# Shaping a minibinder against an archaeal LysR-type helix-turn-helix domain

An arginine stands out from a helix in the middle of this binding site, with tyrosines and methionines around it and further basic side chains at the margins. It belongs to an HTH LysR-type domain-containing protein from unclassified Candidatus Bathyarchaeota, and the sequence used here may be just one domain of that protein. The binder has 82 residues. All structures and effects on binding described here are computed estimates, and none has been measured.

Target sequence: MAGLRAKFKLWLELDDQPLLGEGGYALLRAIDEVGSIMAACRRLELSYRKAMYYLRKLEKRLGRKVVEAHRGGRGGGEARLTADGRALVEAYRAIREALEAALADVAPRVLSGLELQAQAP

Starting design: DIEFNGYTEEDFKEAAEKGMYFAWIEFDEDDNMHSGIVTLEELLENIKRALANGIPANAVIMTKEEAEKFEKEPFFSEEDSY

In silico complex, binder last:
Amino acid sequence: MAGLRAKFKLWLELDDQPLLGEGGYALLRAIDEVGSIMAACRRLELSYRKAMYYLRKLEKRLGRKVVEAHRGGRGGGEARLTADGRALVEAYRAIREALEAALADVAPRVLSGLELQAQAP
Amino acid sequence: DIEFNGYTEEDFKEAAEKGMYFAWIEFDEDDNMHSGIVTLEELLENIKRALANGIPANAVIMTKEEAEKFEKEPFFSEEDSY
Repeated sequence: MAGLRAKFKLWLELDDQPLLGEGGYALLRAIDEVGSIMAACRRLELSYRKAMYYLRKLEKRLGRKVVEAHRGGRGGGEARLTADGRALVEAYRAIREALEAALADVAPRVLSGLELQAQAP
Repeated sequence: DIEFNGYTEEDFKEAAEKGMYFAWIEFDEDDNMHSGIVTLEELLENIKRALANGIPANAVIMTKEEAEKFEKEPFFSEEDSY
């Protein structure tokens, strides 16, 4: 039974509809880290069309910008998170980290107690 | 001079001189995406039209390899975004 593990998915909802999941979080994090939507897509091996569609939908659902264009010192065309975008990413990260810690604490105890893995001491 | 998505018109001209490619993405009234690889001339026309009409749109400078990937991408459903 090497490698038996528990995983979870986390997504934020707004008005009972999904808003930000693992994919969206990764995209926004990457944009914040590399300063470009195109470069973030390259890092994530993500379709640029998919990224743009997602960002448009996210911003429309929120009623505010999450990413804004920025004139960088290296010939323009950079992007960054808005204050709202950064707050959203930080909220997701904080919740995810708390859940990861809880899972790391609980899952080994629970999974080791399964009859399939139970062996007389 | 035009300024769009953090680029100036000169940025686009310089990219064209270096053999870079351009993608144009815009969203219609129903938020359907319309996109494609465009020439410099088409790009500048699209930017002027988008600015004049308040069309949500993006211009992207790409390498040849990136443009080839862009053109080959299938259109996708919302479910593919998560």

The arginine is the target's Arg49, which the binder initially meets with Met33, Ser35, Phe70, Glu73 and Phe76. Nearby, the binder's strands lie against the target's Met38, Tyr48, Met52 and Tyr53, while its Asp11, Asp31 and Glu66 form salt bridges with basic residues. Each variant is made from the running best and compared with it.

## A59S

The modelled interface improves with A59S. In the binder's third strand, Ala59 has no steady target contact, and the slightly larger, polar serine only grazes the target's Tyr48. Elsewhere, binder Glu73 stops packing against target Ser47. These contacts do not explain the gain. The variant becomes the running best.

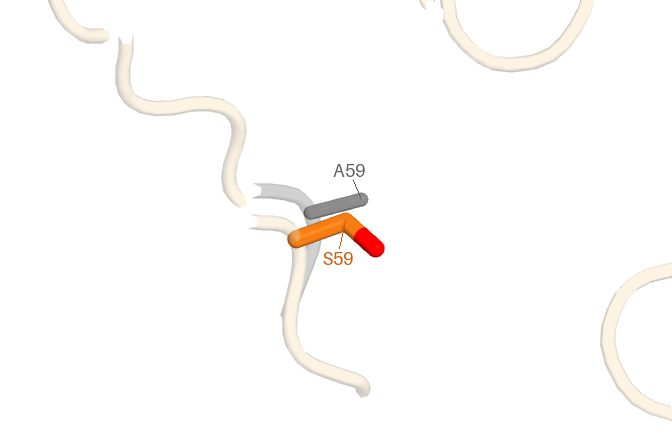
A59S, with no target residue near enough to draw; in the close-ups, old side chains are gray, new ones orange and target residues blue. Only one of the repeated predictions is pictured each time, with dashes for its possible hydrogen bonds; only those that persist from model to model count as bonds in the text.

## S77T

S77T leaves predicted binding about the same. Ser77, in a binder loop, has no lasting contact with the target, and threonine merely brushes the target's Tyr53. The added methyl group apparently finds little to pack against, and serine stays.

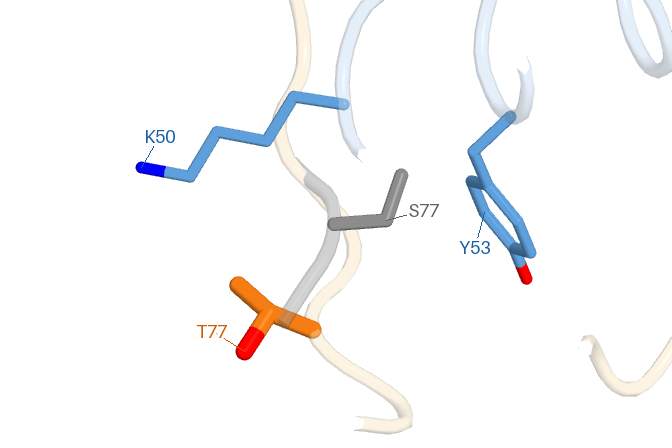
S77T beside the target's Lys50 and Tyr53.

## D31Y

With D31Y, the design is less likely to bind, by the model. Asp31, on the binder's second strand, forms salt bridges with the target's Arg56 and Lys60. Tyrosine packs against both but carries no charge, which suggests that covering these basic side chains is worth less than pairing them with a carboxylate. Aspartate is retained.

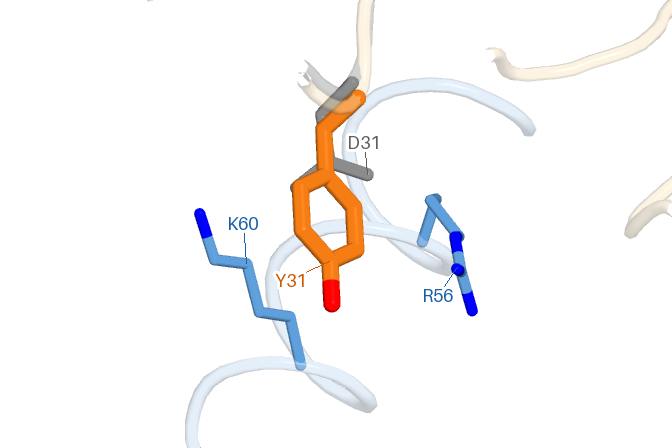
D31Y with the target's Arg56 and Lys60.

## P56K + S59F + M62V

Together, P56K + S59F + M62V are computed to be unfavorable. The binder's loop residue Pro56 rests on the target's Arg56; lysine keeps that contact but brings a like charge close. In the third strand, Phe59 touches target Tyr48 as lightly as serine does, and the short Val62 hardly reaches target Met38, against which methionine packs. Binder Met33 also loses target Met52, although Asn5 gains contact with target Gly77. Repulsion and thinner packing are both plausible causes, and none of the replacements is kept.

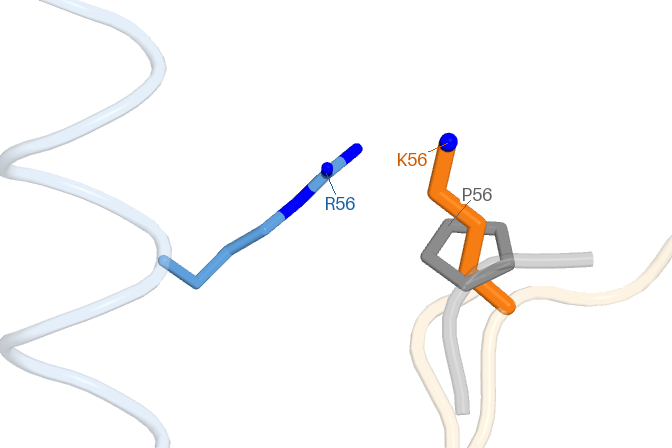
P56K next to the target's Arg56.

## Y82F

The modelled interface is essentially no better or worse with Y82F. In the running best, the binder's terminal tyrosine lies on the target's Pro18, whereas phenylalanine settles against Gly23, Gly24, Leu27 and Tyr54. The chain end seems able to rest in different places to similar effect. Tyrosine remains.

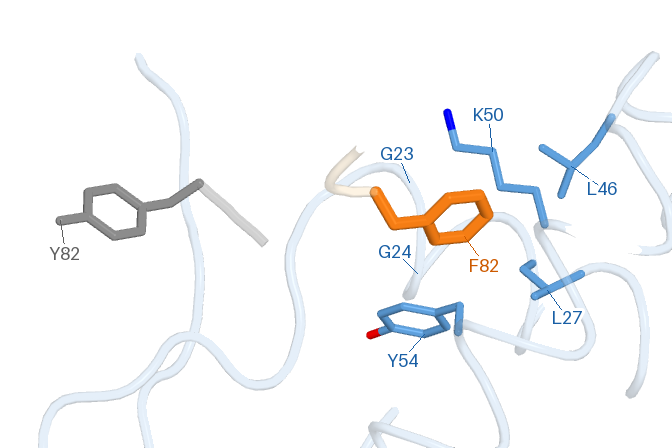
Y82F, with the old binder laid onto the new pose, near the target's Gly23, Gly24, Leu27, Leu46, Lys50 and Tyr54.

## E73N

E73N is predicted to diminish binding sharply. From a binder loop, Glu73 hydrogen-bonds to the target's Ser47 and forms a salt bridge with Arg49. With asparagine, the binder can no longer be placed confidently, so no new contacts can be described. The amide is both shorter and uncharged, and the loss of reach, charge or both may be responsible. Glutamate is kept.

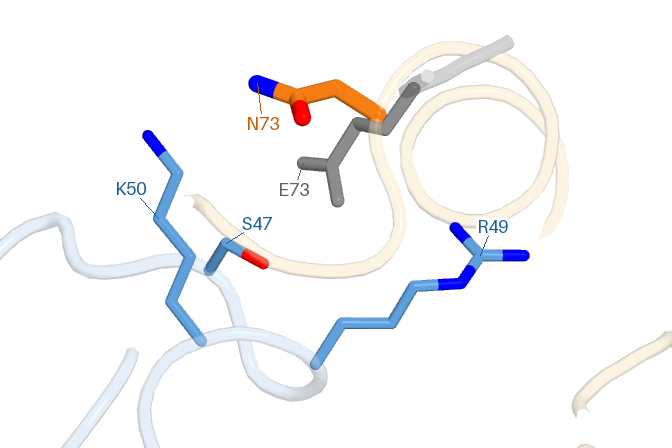
E73N laid onto the earlier pose, with the target's Ser47, Arg49 and Lys50.

## E3T + N5Q + S35E

The modelled interface deteriorates greatly under E3T + N5Q + S35E. Near the binder's amino terminus, Glu3 only skims the target's Arg71, and Asn5 its Ala69 and Glu78. Ser35, on the second strand, hydrogen-bonds to target Arg49. The variant has no reliable pose and is discarded. Glutamate might complement the arginine's charge yet be too long for the space serine occupies, but its effect cannot be separated from the others.

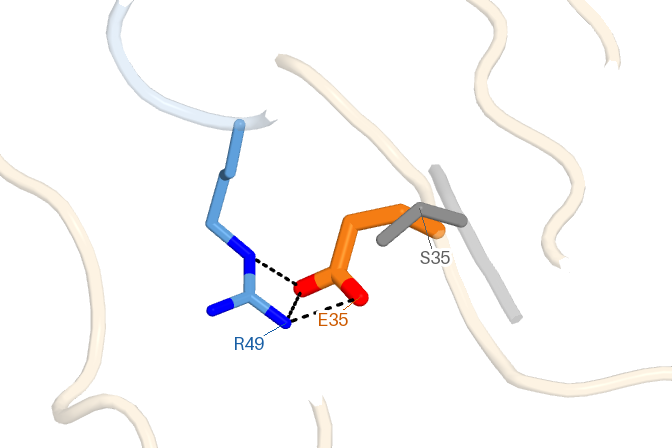
S35E beside the target's Arg49.

## N5A + M33Q + F76P

The combination N5A + M33Q + F76P is predicted to boost binding. Ala5 keeps just a faint contact with the target's Ala69. On the second strand, Met33 packs against target Arg49, Met52 and Tyr53; glutamine retains only Arg49 but adds a hydrogen bond to its backbone. In the loop, Phe76 by now scarcely touches target Lys50, whereas proline packs against Arg49, Lys50 and Tyr53.

The neighbors adjust too. Binder Phe70 gains target Tyr48, and Glu73 gives up its Arg49 salt bridge while packing on Ser47 and hydrogen-bonding to the backbone of Tyr48. Binder Ile25 loses target Met52. A closer fit around the target helix may underlie the gain, though no single replacement can be credited. All three enter the running best.

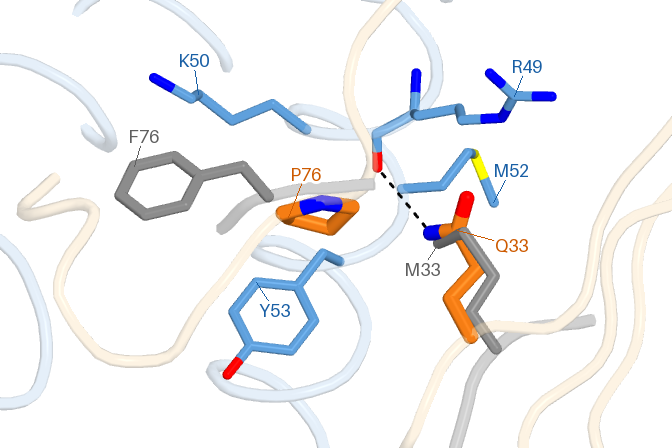
M33Q and F76P with the target's Arg49, Lys50, Met52 and Tyr53.

## I25V + V60A

By the model, I25V + V60A makes the design more likely to bind. Each replacement shrinks a hydrophobic strand residue without sacrificing its partners. Ile25 touches the target's Tyr48, while valine reaches both Tyr48 and Met52; Ala60 preserves valine's contacts with Met38 and Tyr48.

Binder Ala23 now packs on target Tyr48, and the backbone of Ser59 hydrogen-bonds to it. At the edge, binder Gly6 and Tyr7 release the target's Gly76–Gly77 segment, and Tyr7 moves onto Glu78. The smaller side chains probably let the sheet settle closer around Tyr48. The pair is carried forward.

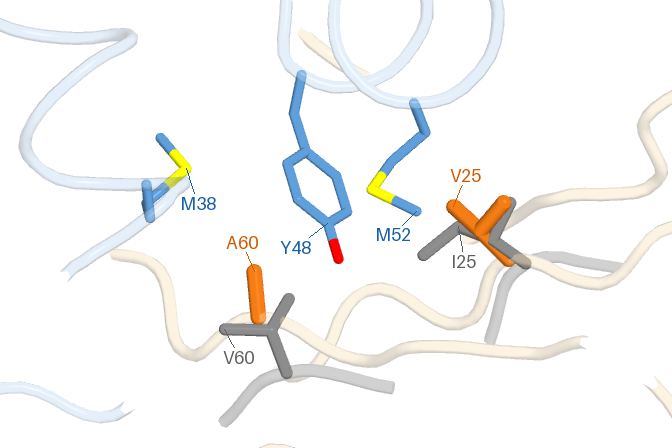
V60A and I25V with the target's Met38, Tyr48 and Met52.

## D31G + P76D

D31G + P76D is computed to be strongly unfavorable. Glycine removes the carboxylate that pairs with the target's Arg56 and Lys60, and aspartate displaces the proline ring lying on Arg49, Lys50 and Tyr53. No dependable pose results. The earlier D31Y result makes the lost charge a likely contributor, although both replacements could also loosen the binder's backbone. Neither is adopted.

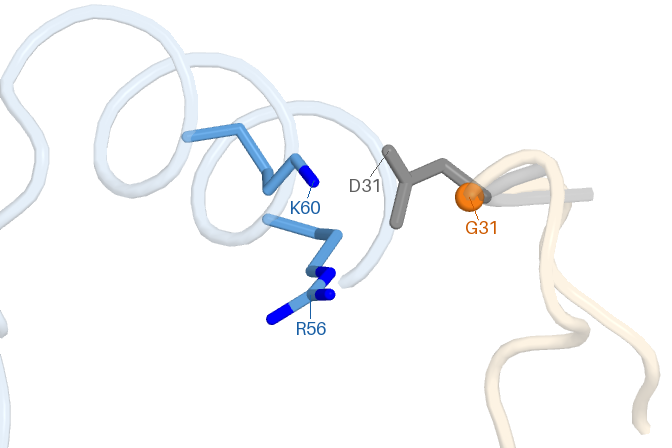
D31G laid onto the earlier pose, with the target's Arg56 and Lys60.

## N58D + F75D + S77T

Predicted binding hardly changes with N58D + F75D + S77T. On the third strand, Asp58 keeps asparagine's contact with the target's Met52 and adds a hydrogen bond to Tyr48. In the loop, Asp75 trades phenylalanine's packing on target Arg49 for a salt bridge. Thr77 only brushes target Tyr53, to which the backbone of Ser77 is hydrogen-bonded in the running best.

Binder Gln33 gains target Tyr53, and Tyr82 gains Leu46, but Ser35 loses its bond to Arg49 and Glu73 its packing on Ser47. Gains and losses appear to cancel, and the running best stands.

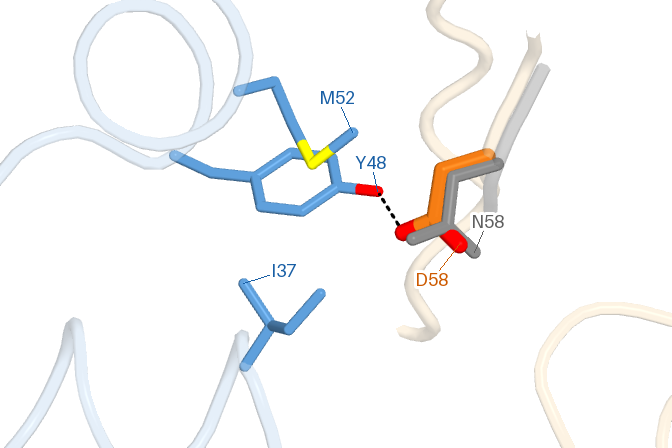
N58D near the target's Ile37, Tyr48 and Met52.

## E14H

E14H is computed to be roughly neutral. Position 14 lies in the binder's first helix, where neither glutamate nor histidine makes steady contact with the target, so this charge seems to matter little. The replacement is not kept.

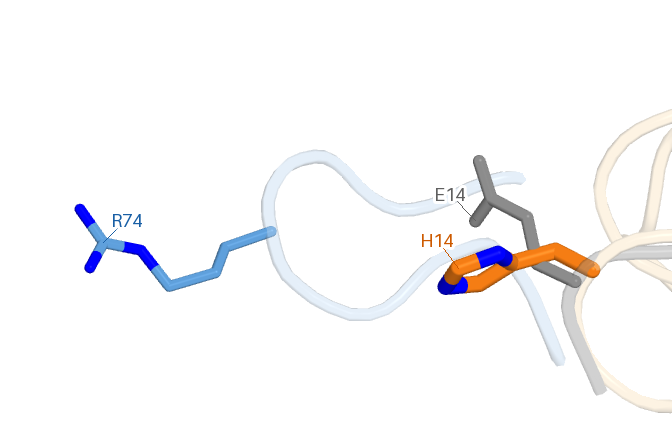
E14H with the target's Arg74.

## F27L + D31R + A60Y

The design is far less likely to bind with F27L + D31R + A60Y, by the model. Phe27, on the first strand, spans the target's Met52, Tyr53 and Arg56, and leucine offers less surface. Arg31 reverses the charge facing target Arg56 and Lys60, while Tyr60 puts a large ring where alanine fits against Met38 and Tyr48. The pose becomes uncertain. Any of these changes could contribute, and all are dropped.

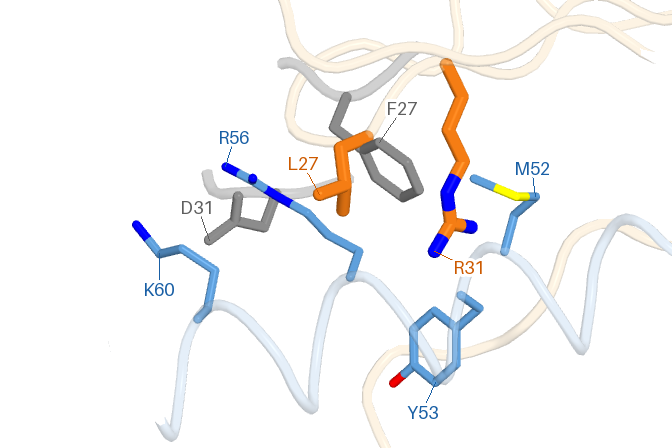
F27L and D31R laid onto the earlier pose, with the target's Met52, Tyr53, Arg56 and Lys60.

## E71K

With E71K, the modelled interface deteriorates severely. Glu71, in the binder's third helix, makes only glancing contact with the target's Arg49, yet the lysine variant cannot be positioned with confidence. So slight a contact does not explain the loss. Electrostatic repulsion from this basic surface is one possibility, and disturbance of the binder's own helix is another. Glutamate stays.

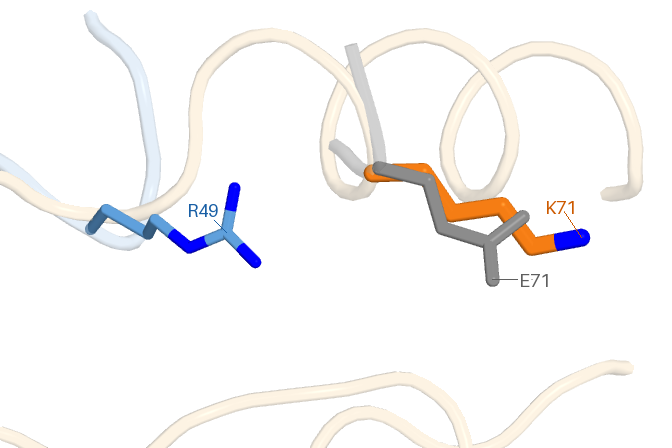
E71K laid onto the earlier pose, beside the target's Arg49.

## N58D + F75D

N58D + F75D has no appreciable effect on predicted binding. As before, Asp58 adds a hydrogen bond to the target's Tyr48, and Asp75 replaces packing on Arg49 with a salt bridge. Binder Gln33 again gains target Tyr53, while Ser35 loses its Arg49 bond and Glu73 its Ser47 packing. S77T therefore seems to have mattered little in the earlier combination. The running best is unchanged.

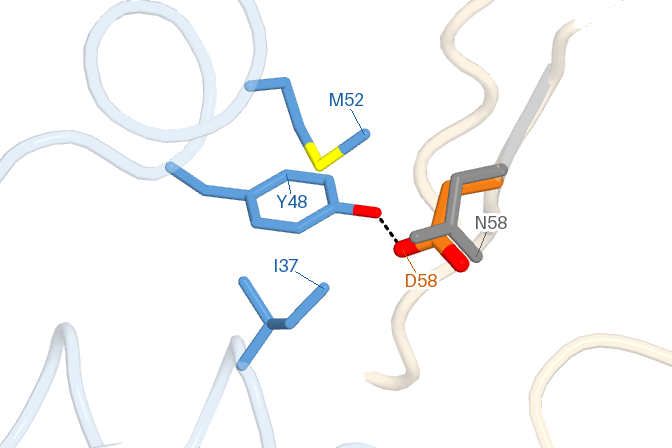
N58D with the target's Ile37, Tyr48 and Met52.

## M62Y + E73D + F75Q

A large drop in binding is predicted for M62Y + E73D + F75Q. A rigid ring replaces the flexible Met62 against the target's Met38 and Tyr48, and glutamine replaces the phenylalanine lying on Arg49. Aspartate preserves the charge of Glu73 but shortens the side chain that meets target Ser47. No trustworthy pose emerges, and the variant is set aside. Together with E73N, this hints that length matters at position 73, though the other replacements may share responsibility.

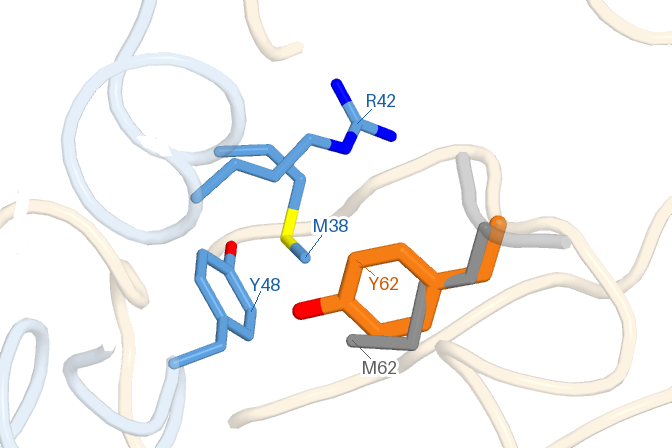
M62Y laid onto the earlier pose, with the target's Met38, Arg42 and Tyr48.

## N58D + E71K

The pairing N58D + E71K is computed to be highly unfavorable. Binder Asn58 packs on the target's Met52 and Glu71 lightly touches Arg49, but the variant's own contacts are unknown because its pose is unreliable. Asp58 is tolerated alongside F75D, whereas E71K alone causes a comparable loss, so the lysine is the probable cause. Neither replacement is retained.

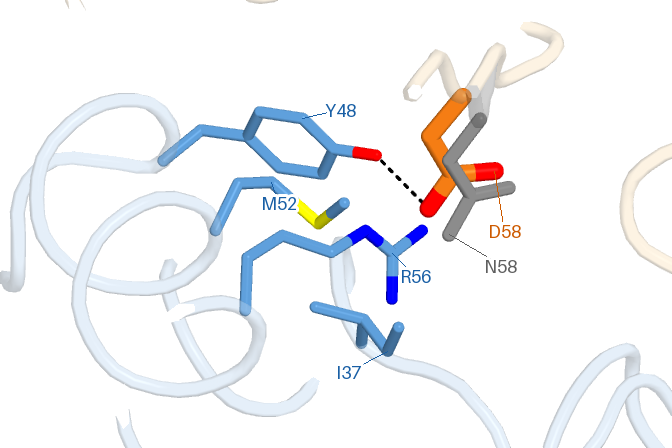
N58D with the target's Ile37, Tyr48, Met52 and Arg56.

## The overall best design

The best design carries N5A + I25V + M33Q + A59S + V60A + F76P. By the model, it is far more likely to bind than the starting design, and its interface is predicted with confidence.

Final design: DIEFAGYTEEDFKEAAEKGMYFAWVEFDEDDNQHSGIVTLEELLENIKRALANGIPANSAIMTKEEAEKFEKEPFPSEEDSY

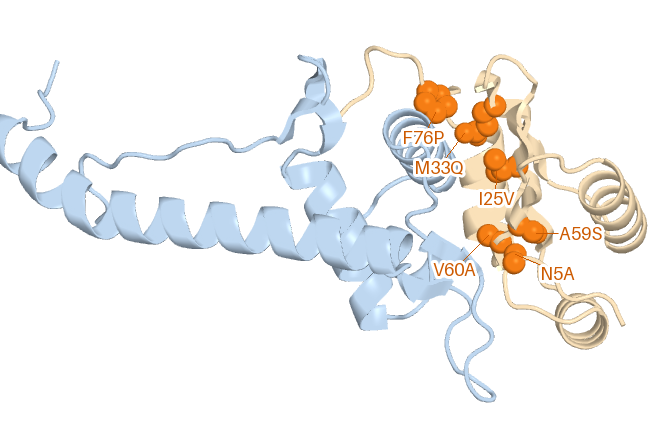
The final complex, with the target pale blue, the binder pale orange and side chains that differ from the start as orange spheres.

## What this target wants from a binder

The predictions favor a close fit around the target's Tyr48 and Arg49. Facing Met38, Tyr48 and Met52, they favor compact hydrophobic side chains at binder positions 23, 25 and 60, with serine at 59 and methionine at 62. Binder Phe27 covers the adjoining Met52, Tyr53 and Arg56. Around Arg49, the preferred arrangement combines hydrogen bonds from the binder's Gln33 and Ser35 with packing by Phe70 and Pro76, although several of these choices were tested only in groups.

The clearest individual preferences are for acidic binder residues: Asp31 opposite the target's Arg56 and Lys60, Glu73 beside Ser47, and Glu71 near Arg49. Binder Asp11 and Glu66 supply further, untested salt bridges to Arg71 and Arg42. Extra aspartates at 58 and 75 bring no net predicted benefit, and positions 14, 77 and 82 tolerate the replacements tried.

The predictions argue against removing the charge at 31, shortening and neutralizing the side chain at 73, and placing positive charge near the target's arginines. On the weaker evidence of combined replacements, they also discourage bulky rings at 59, 60 and 62.